User: A single tryptophan lies among the tyrosines and basic residues of a site on an integrase from Rhodanobacteraceae. How does this antibody Fv meet that site?

Target: MTLRKPHSGKYLRPASEIALQSEQRLHKSLVRIGNDAAHYLRCFRTAHGRQLALNRVNAGIYVWTEAVWEHAPNRFQTMRKKRYTEHQPRIATLEANAARLYKGNPADYWCFPTLGDLDAFTDWYKAL

Starting Fv: VH: EVQLVESGGGLVQPGGSLRLSCAASGFTIYDYWIHWVRQAPGKGLEWVASIQTDLSRTSYADSVKGRFTISADTSKNTAYLQMNSLRAEDTAVYYCAREYEDEYTHILHDALAYWGQGTLVTVSS VL: DIQMTQSPSSLSASVGDRVTITCRASQSVFLDLAWYQQKPGSAPSLLIYSITRLQSGVPSRFSGSRSGTDFTLTISSLQPEDFATYYCQQMTGGNQFTFGQGTKVEIK

Here is the predicted structure of the unmutated complex.
Amino acid sequence: MTLRKPHSGKYLRPASEIALQSEQRLHKSLVRIGNDAAHYLRCFRTAHGRQLALNRVNAGIYVWTEAVWEHAPNRFQTMRKKRYTEHQPRIATLEANAARLYKGNPADYWCFPTLGDLDAFTDWYKAL
Amino acid sequence: EVQLVESGGGLVQPGGSLRLSCAASGFTIYDYWIHWVRQAPGKGLEWVASIQTDLSRTSYADSVKGRFTISADTSKNTAYLQMNSLRAEDTAVYYCAREYEDEYTHILHDALAYWGQGTLVTVSS
Amino acid sequence: DIQMTQSPSSLSASVGDRVTITCRASQSVFLDLAWYQQKPGSAPSLLIYSITRLQSGVPSRFSGSRSGTDFTLTISSLQPEDFATYYCQQMTGGNQFTFGQGTKVEIK
């Protein structure tokens, strides 16, 4: 009888409940892109081609976007976690699934306190 | 490899001022949130202030708004906490801290994995 | 404004005991939460991040869980090095942190 590896955190890292709820919201509003088998991310694009990637494994609503920090409304300015320059490393899953967010391009990383904040941000982002 | 070293603590009278420093090594403070957390003697942890220089953003606990100013000098890789109008209740060990980033995935977590050893501020007549 | 109410404020326990510490959030929102251990004279050290994830080097006897607004740190079999003060901490996408008031775990 073959059992799963008990000590591999990578194999025991399911999507969080909030990430699954966030994914459902984004799927209603944006176009799904990238590989459905990707473990860490679910990726989307706007009708205008801007990309967004949802972190599936953090206990919270964490999202990569294209670099839009200069234009983001004030209400979202406290929700930025990090700005990535085009040279800074980031999760490799972005390369194949949301390449405009991968190194070679600047990107923003966000943490939204509520699903309502995610919805409001998404409405703004998709209008860009 | 990530290290934070606080300095600048000391004895000061009520109404006085003091500037704390948080010297960072092993990473560039420009790219990360730096936090100040204090602990009064025998008491719990209290968040004080945060800065993300890259984002030109600061935030403050209500207890220190208008009296404390957080800043950074990226050329020295150092963050600062300017404390004005000091009160007895500001007596504490002051820590600076940085959030956890996974070295392989580069995913950021809202947890403080890196702490300095603290610097004591005593506000007493 | 999210308050974290940590309980108990102190407890006495023996080596081998199961210890449970709870933090309750004042609002029913989605929170990311961490747990810290602090020994006298030292800075806090991170035990658990993202509610359930053990920091590298943390023994498997530590675990974190959530039920609604209640977040729990469990030590399944208390060891001598586990006598310390424990804090929960949240930061939800905003510009403020909130710590619980701490739980001192003492030898019985």

Expert: All structures and outcomes here are computed, and none is measured. Numbering is sequential along each chain, and residues without VH or VL are the target's. CDR-H3 lies against K81, K82, Y109 and the P89 to I91 loop. CDR-H2 meets Q77 to R83, while VL touches R13, I18, A59 and Y62.

User: What does the first trial, VH H109→Y in CDR-H3, do?

Expert: The modelled interface improves. Histidine only grazes N58, whereas tyrosine packs against it, probably because the larger ring reaches farther. VH T105 also gains contact with Y40. This becomes the working design.

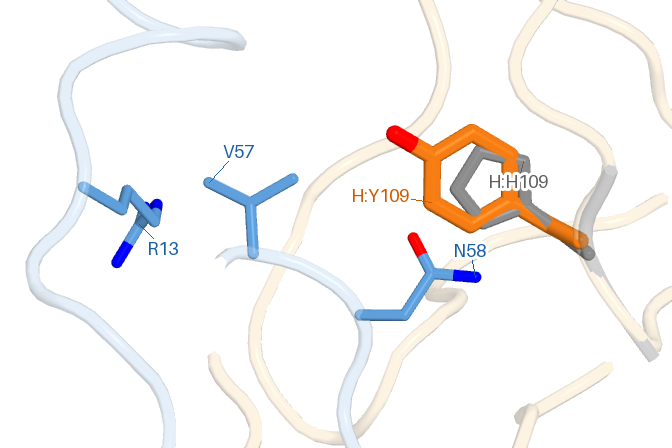
VH H109→Y near R13, V57 and N58, with the old side chain gray, the new one orange and target residues blue. Throughout, dashed lines are the polar contacts of just the one model drawn; the description keeps to bonds found in a majority of the models.

User: And VL S50→W in CDR-L2?

Expert: It is predicted to be severely damaging and is dropped. Serine sits just within reach of N58 and A59, but with tryptophan no reliable binding arrangement emerges. There is probably no room for so large a ring.

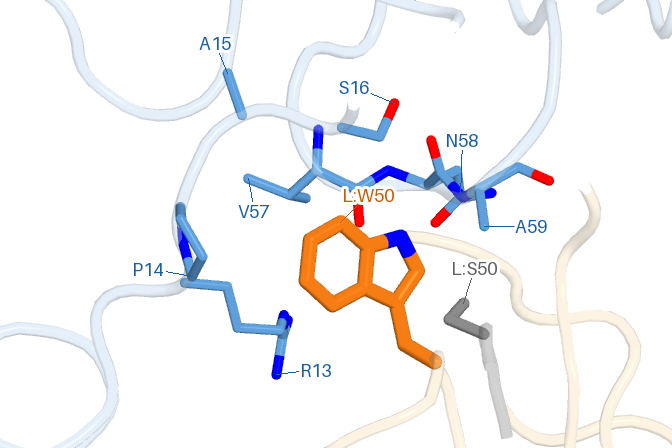
VL S50→W beside R13, V57, N58 and A59.

User: What about VH Y100→Q + VL Q55→W?

Expert: The pair is expected to hurt, so it is discarded. Both original residues brush K10, and neither replacement keeps a stable contact. VH D54 loses its salt bridge to R83, although contacts form elsewhere with W69 and Y62. Neither change can be blamed individually.

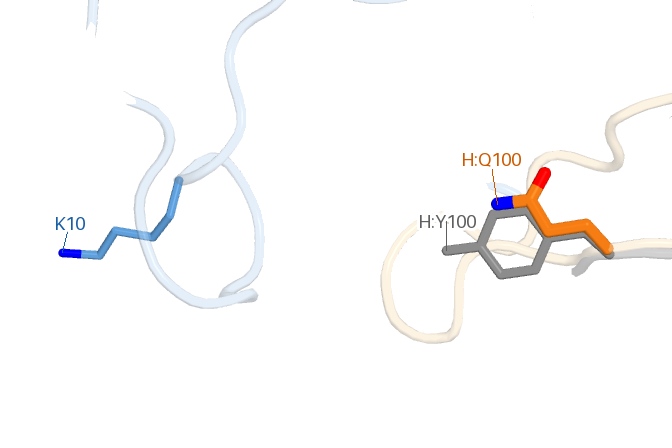
VH Y100→Q near K10.

User: How does VL G93→H in CDR-L3 fare?

Expert: It is predicted to be tolerated, without a gain. Glycine skims T78, M79 and C111, while histidine rests against P113. There is evidently room for a side chain, but glycine stays.

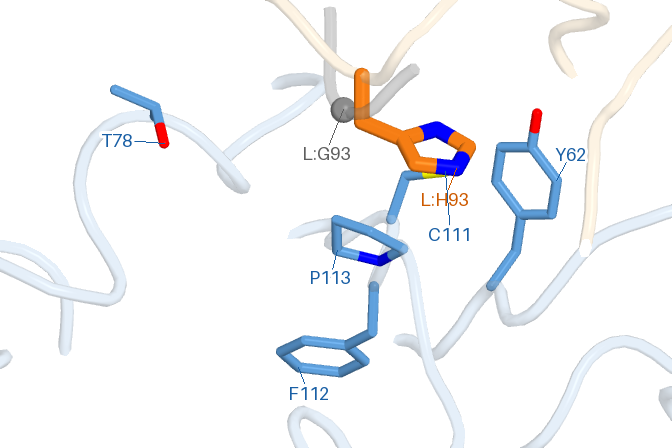
VL G93→H among Y62, T78, C111, F112 and P113.

User: Next, VL R53→N in CDR-L2?

Expert: The modelled interface holds level. Arginine packs against R13 and V57 and hydrogen-bonds to the K10 and V57 backbones. Asparagine bonds to R13 instead. Removing a positive charge near R13 may offset the lost contacts. Arginine is retained.

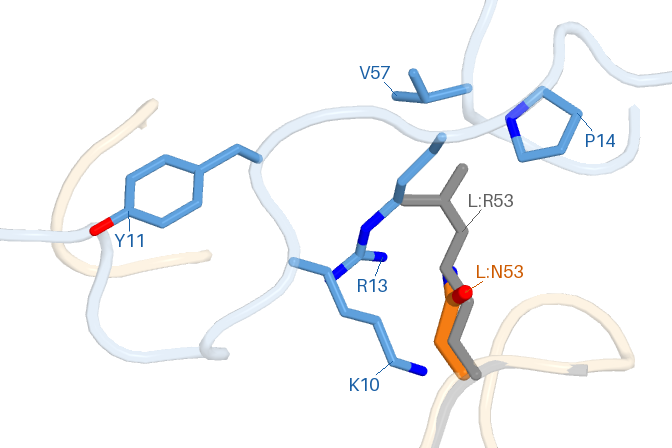
VL R53→N near K10, R13 and V57.

User: What happens with VH L108→P in CDR-H3?

Expert: This is predicted to be advantageous and enters the working design. Proline keeps leucine's packing on K82 and Y109 but loses a backbone hydrogen bond to N58. VH E101 gains a salt bridge to K82, VH H106 a backbone bond to Y84, and VH I107 contact with Y109, while VH D31 and VH W33 lose hydrogen bonds. Proline restricts the backbone, so it may hold the loop in a shape that fits.

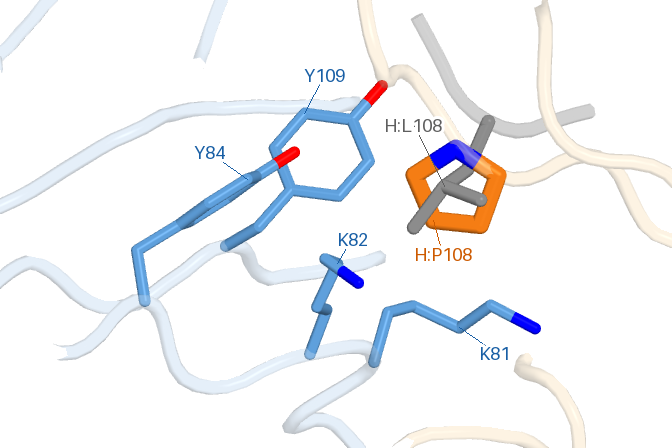
VH L108→P against K81, K82, Y84 and Y109.

User: And VH H106→R + VL R53→N?

Expert: The modelled interface deteriorates, and both are left out. Histidine packs on P89 and R90 and makes the backbone bond to Y84, but arginine keeps only R90, a like charge. The VL asparagine bonds to R13 in place of the V57 backbone. The Fv shifts, losing contacts with T78 and R80 and gaining others. Since the VL change was neutral alone on an earlier design, the VH change is the likelier cause.

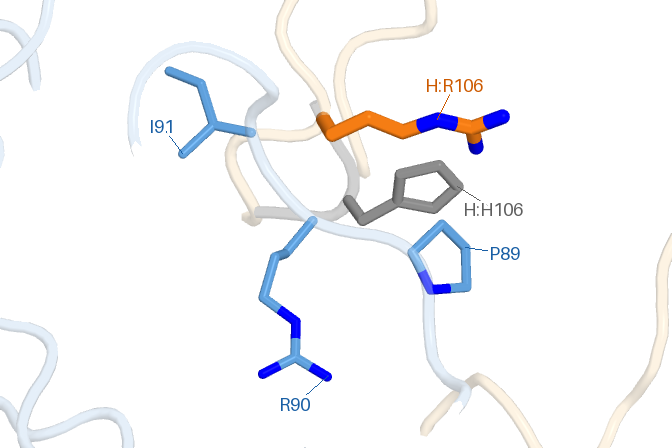
VH H106→R beside P89, R90 and I91.

User: What of VH I29→L in CDR-H1?

Expert: It is predicted to be harmless, though it is not adopted. Neither residue makes lasting contact with the target, and VH W33 regaining its bond to the K81 backbone brings no overall gain.

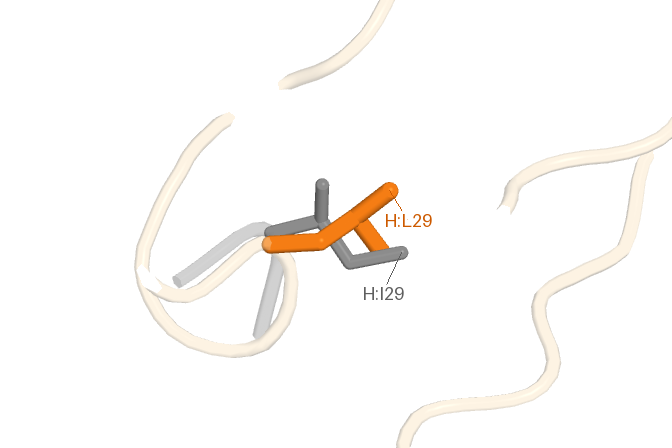
VH I29→L, with no target residue close enough to draw.

User: And VL T92→A in CDR-L3?

Expert: The prediction scarcely moves. Threonine packs against P113 and the shorter alanine does not, so that contact appears dispensable. Threonine remains.

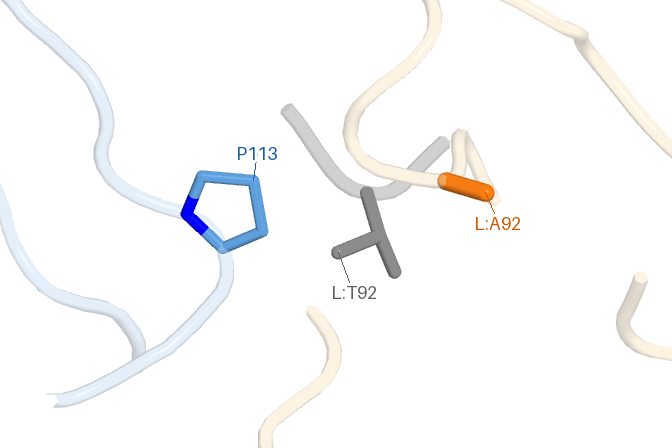
VL T92→A near P113.

User: How about VH H106→G?

Expert: It is predicted to be very harmful and is rejected. Packing on P89 and R90 disappears along with the Y84 bond, leaving only faint contact with R4 and I91. The Fv moves, and VH R57 loses its bond to T78. Both replacements tried here lose P89 and Y84, suggesting that the histidine ring seats this loop.

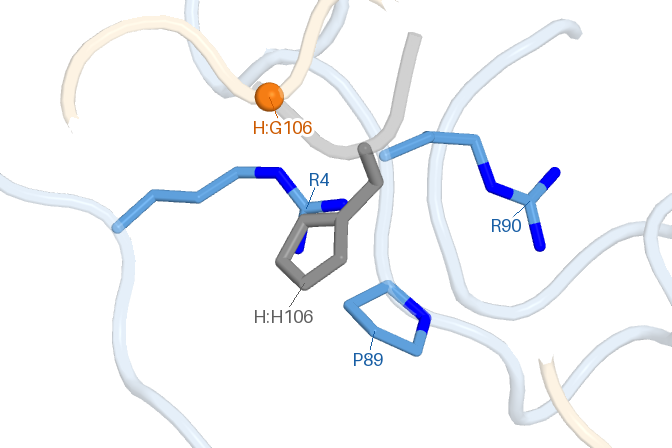
VH H106→G near R4, P89 and R90.

User: What comes of VH D54→S + VL I51→V?

Expert: Together they are predicted to be tolerated, with no advantage, so neither is kept. By now the CDR-H2 aspartate only grazes R80 and R83, and serine just reaches R83. In CDR-L2, valine loosens isoleucine's packing on A59. Hydrogen bonds gained elsewhere, to Q88 and K81, may compensate.

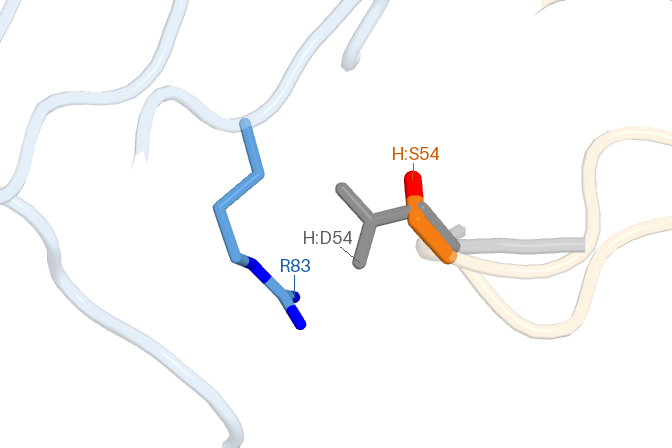
VH D54→S beside R83.

User: And VH D54→N + VL G93→L?

Expert: This pair is expected to help and joins the working design. Where aspartate was loosely placed, asparagine packs on R83 and hydrogen-bonds to its backbone, plausibly because an amide can donate a bond. Leucine lays a nonpolar side chain on P113, which glycine could not. The Fv shifts: VL F30 gains a backbone bond with P113, VH D31 and VH W33 regain bonds to Q88 and K81, and VH R57 loses one to T78. The credit cannot be divided, and histidine reached P113 earlier without benefit.

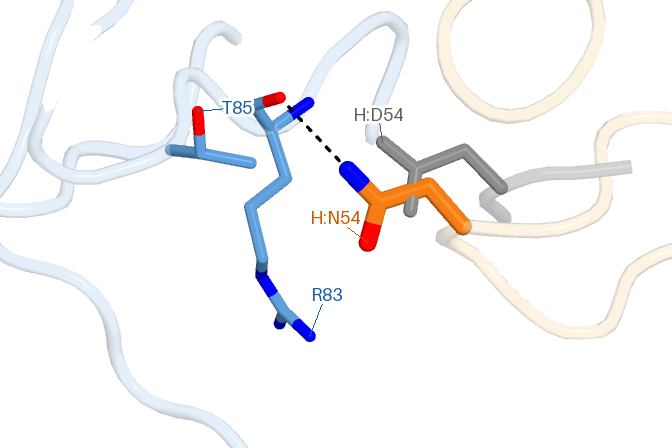
VH D54→N beside R83 and T85.

User: What does VH Y104→R in CDR-H3 do?

Expert: The modelled interface is essentially unchanged. Tyrosine rests on H7, while arginine finds no consistent partner, so this contact seems to contribute little. Tyrosine stays.

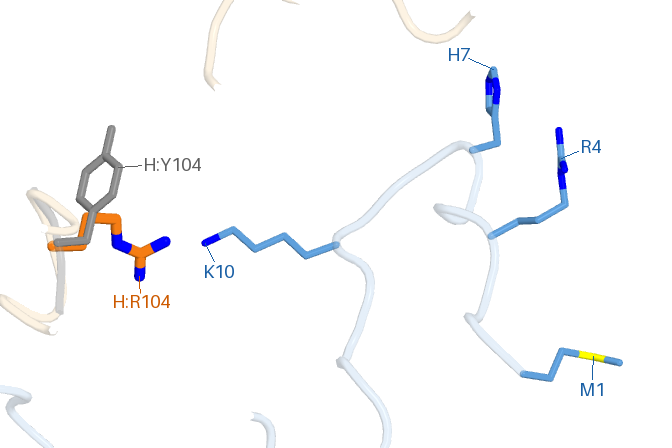
VH Y104→R near M1, R4, H7 and K10.

User: And VL Q55→N in CDR-L2?

Expert: It is predicted to be harmless but no help. Neither amide holds a contact with the target, and the working design keeps glutamine.

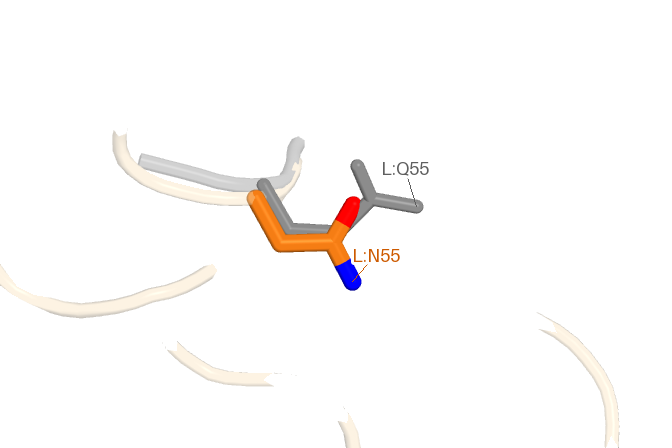
VL Q55→N, with no target residue near enough to show.

User: Which design is best overall, and what does this target want?

Expert: The best carries VH D54→N + VH L108→P + VH H109→Y + VL G93→L. Its interface is confidently predicted and far better than the starting one.

Final Fv: VH: EVQLVESGGGLVQPGGSLRLSCAASGFTIYDYWIHWVRQAPGKGLEWVASIQTNLSRTSYADSVKGRFTISADTSKNTAYLQMNSLRAEDTAVYYCAREYEDEYTHIPYDALAYWGQGTLVTVSS VL: DIQMTQSPSSLSASVGDRVTITCRASQSVFLDLAWYQQKPGSAPSLLIYSITRLQSGVPSRFSGSRSGTDFTLTISSLQPEDFATYYCQQMTLGNQFTFGQGTKVEIK

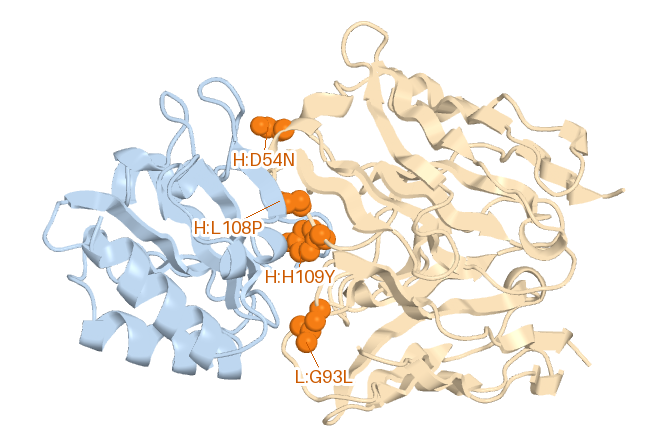
The final complex, with the target pale blue, the binder pale orange and the changed side chains as orange spheres.

The predictions favor a CDR-H3 that fits closely: histidine at VH 106 on P89 and R90, proline at VH 108 on K82 and Y109, and tyrosine at VH 109. Around these, VH T105 pairs with the I91 backbone, hydrophobic VH I107 covers W64 and Y109, and acidic VH E101 and VH D110 meet K82 and K81, though none of these four was varied. Asparagine at VH 54 against R83 and leucine at VL 93 against P113 are favored as a pair.

VH 29, VH 104, VL 53, VL 55 and VL 92 each accept a substitution without predicted gain. The predictions argue against tryptophan at VL 50, glycine and probably arginine at VH 106, and the combination VH Y100→Q + VL Q55→W.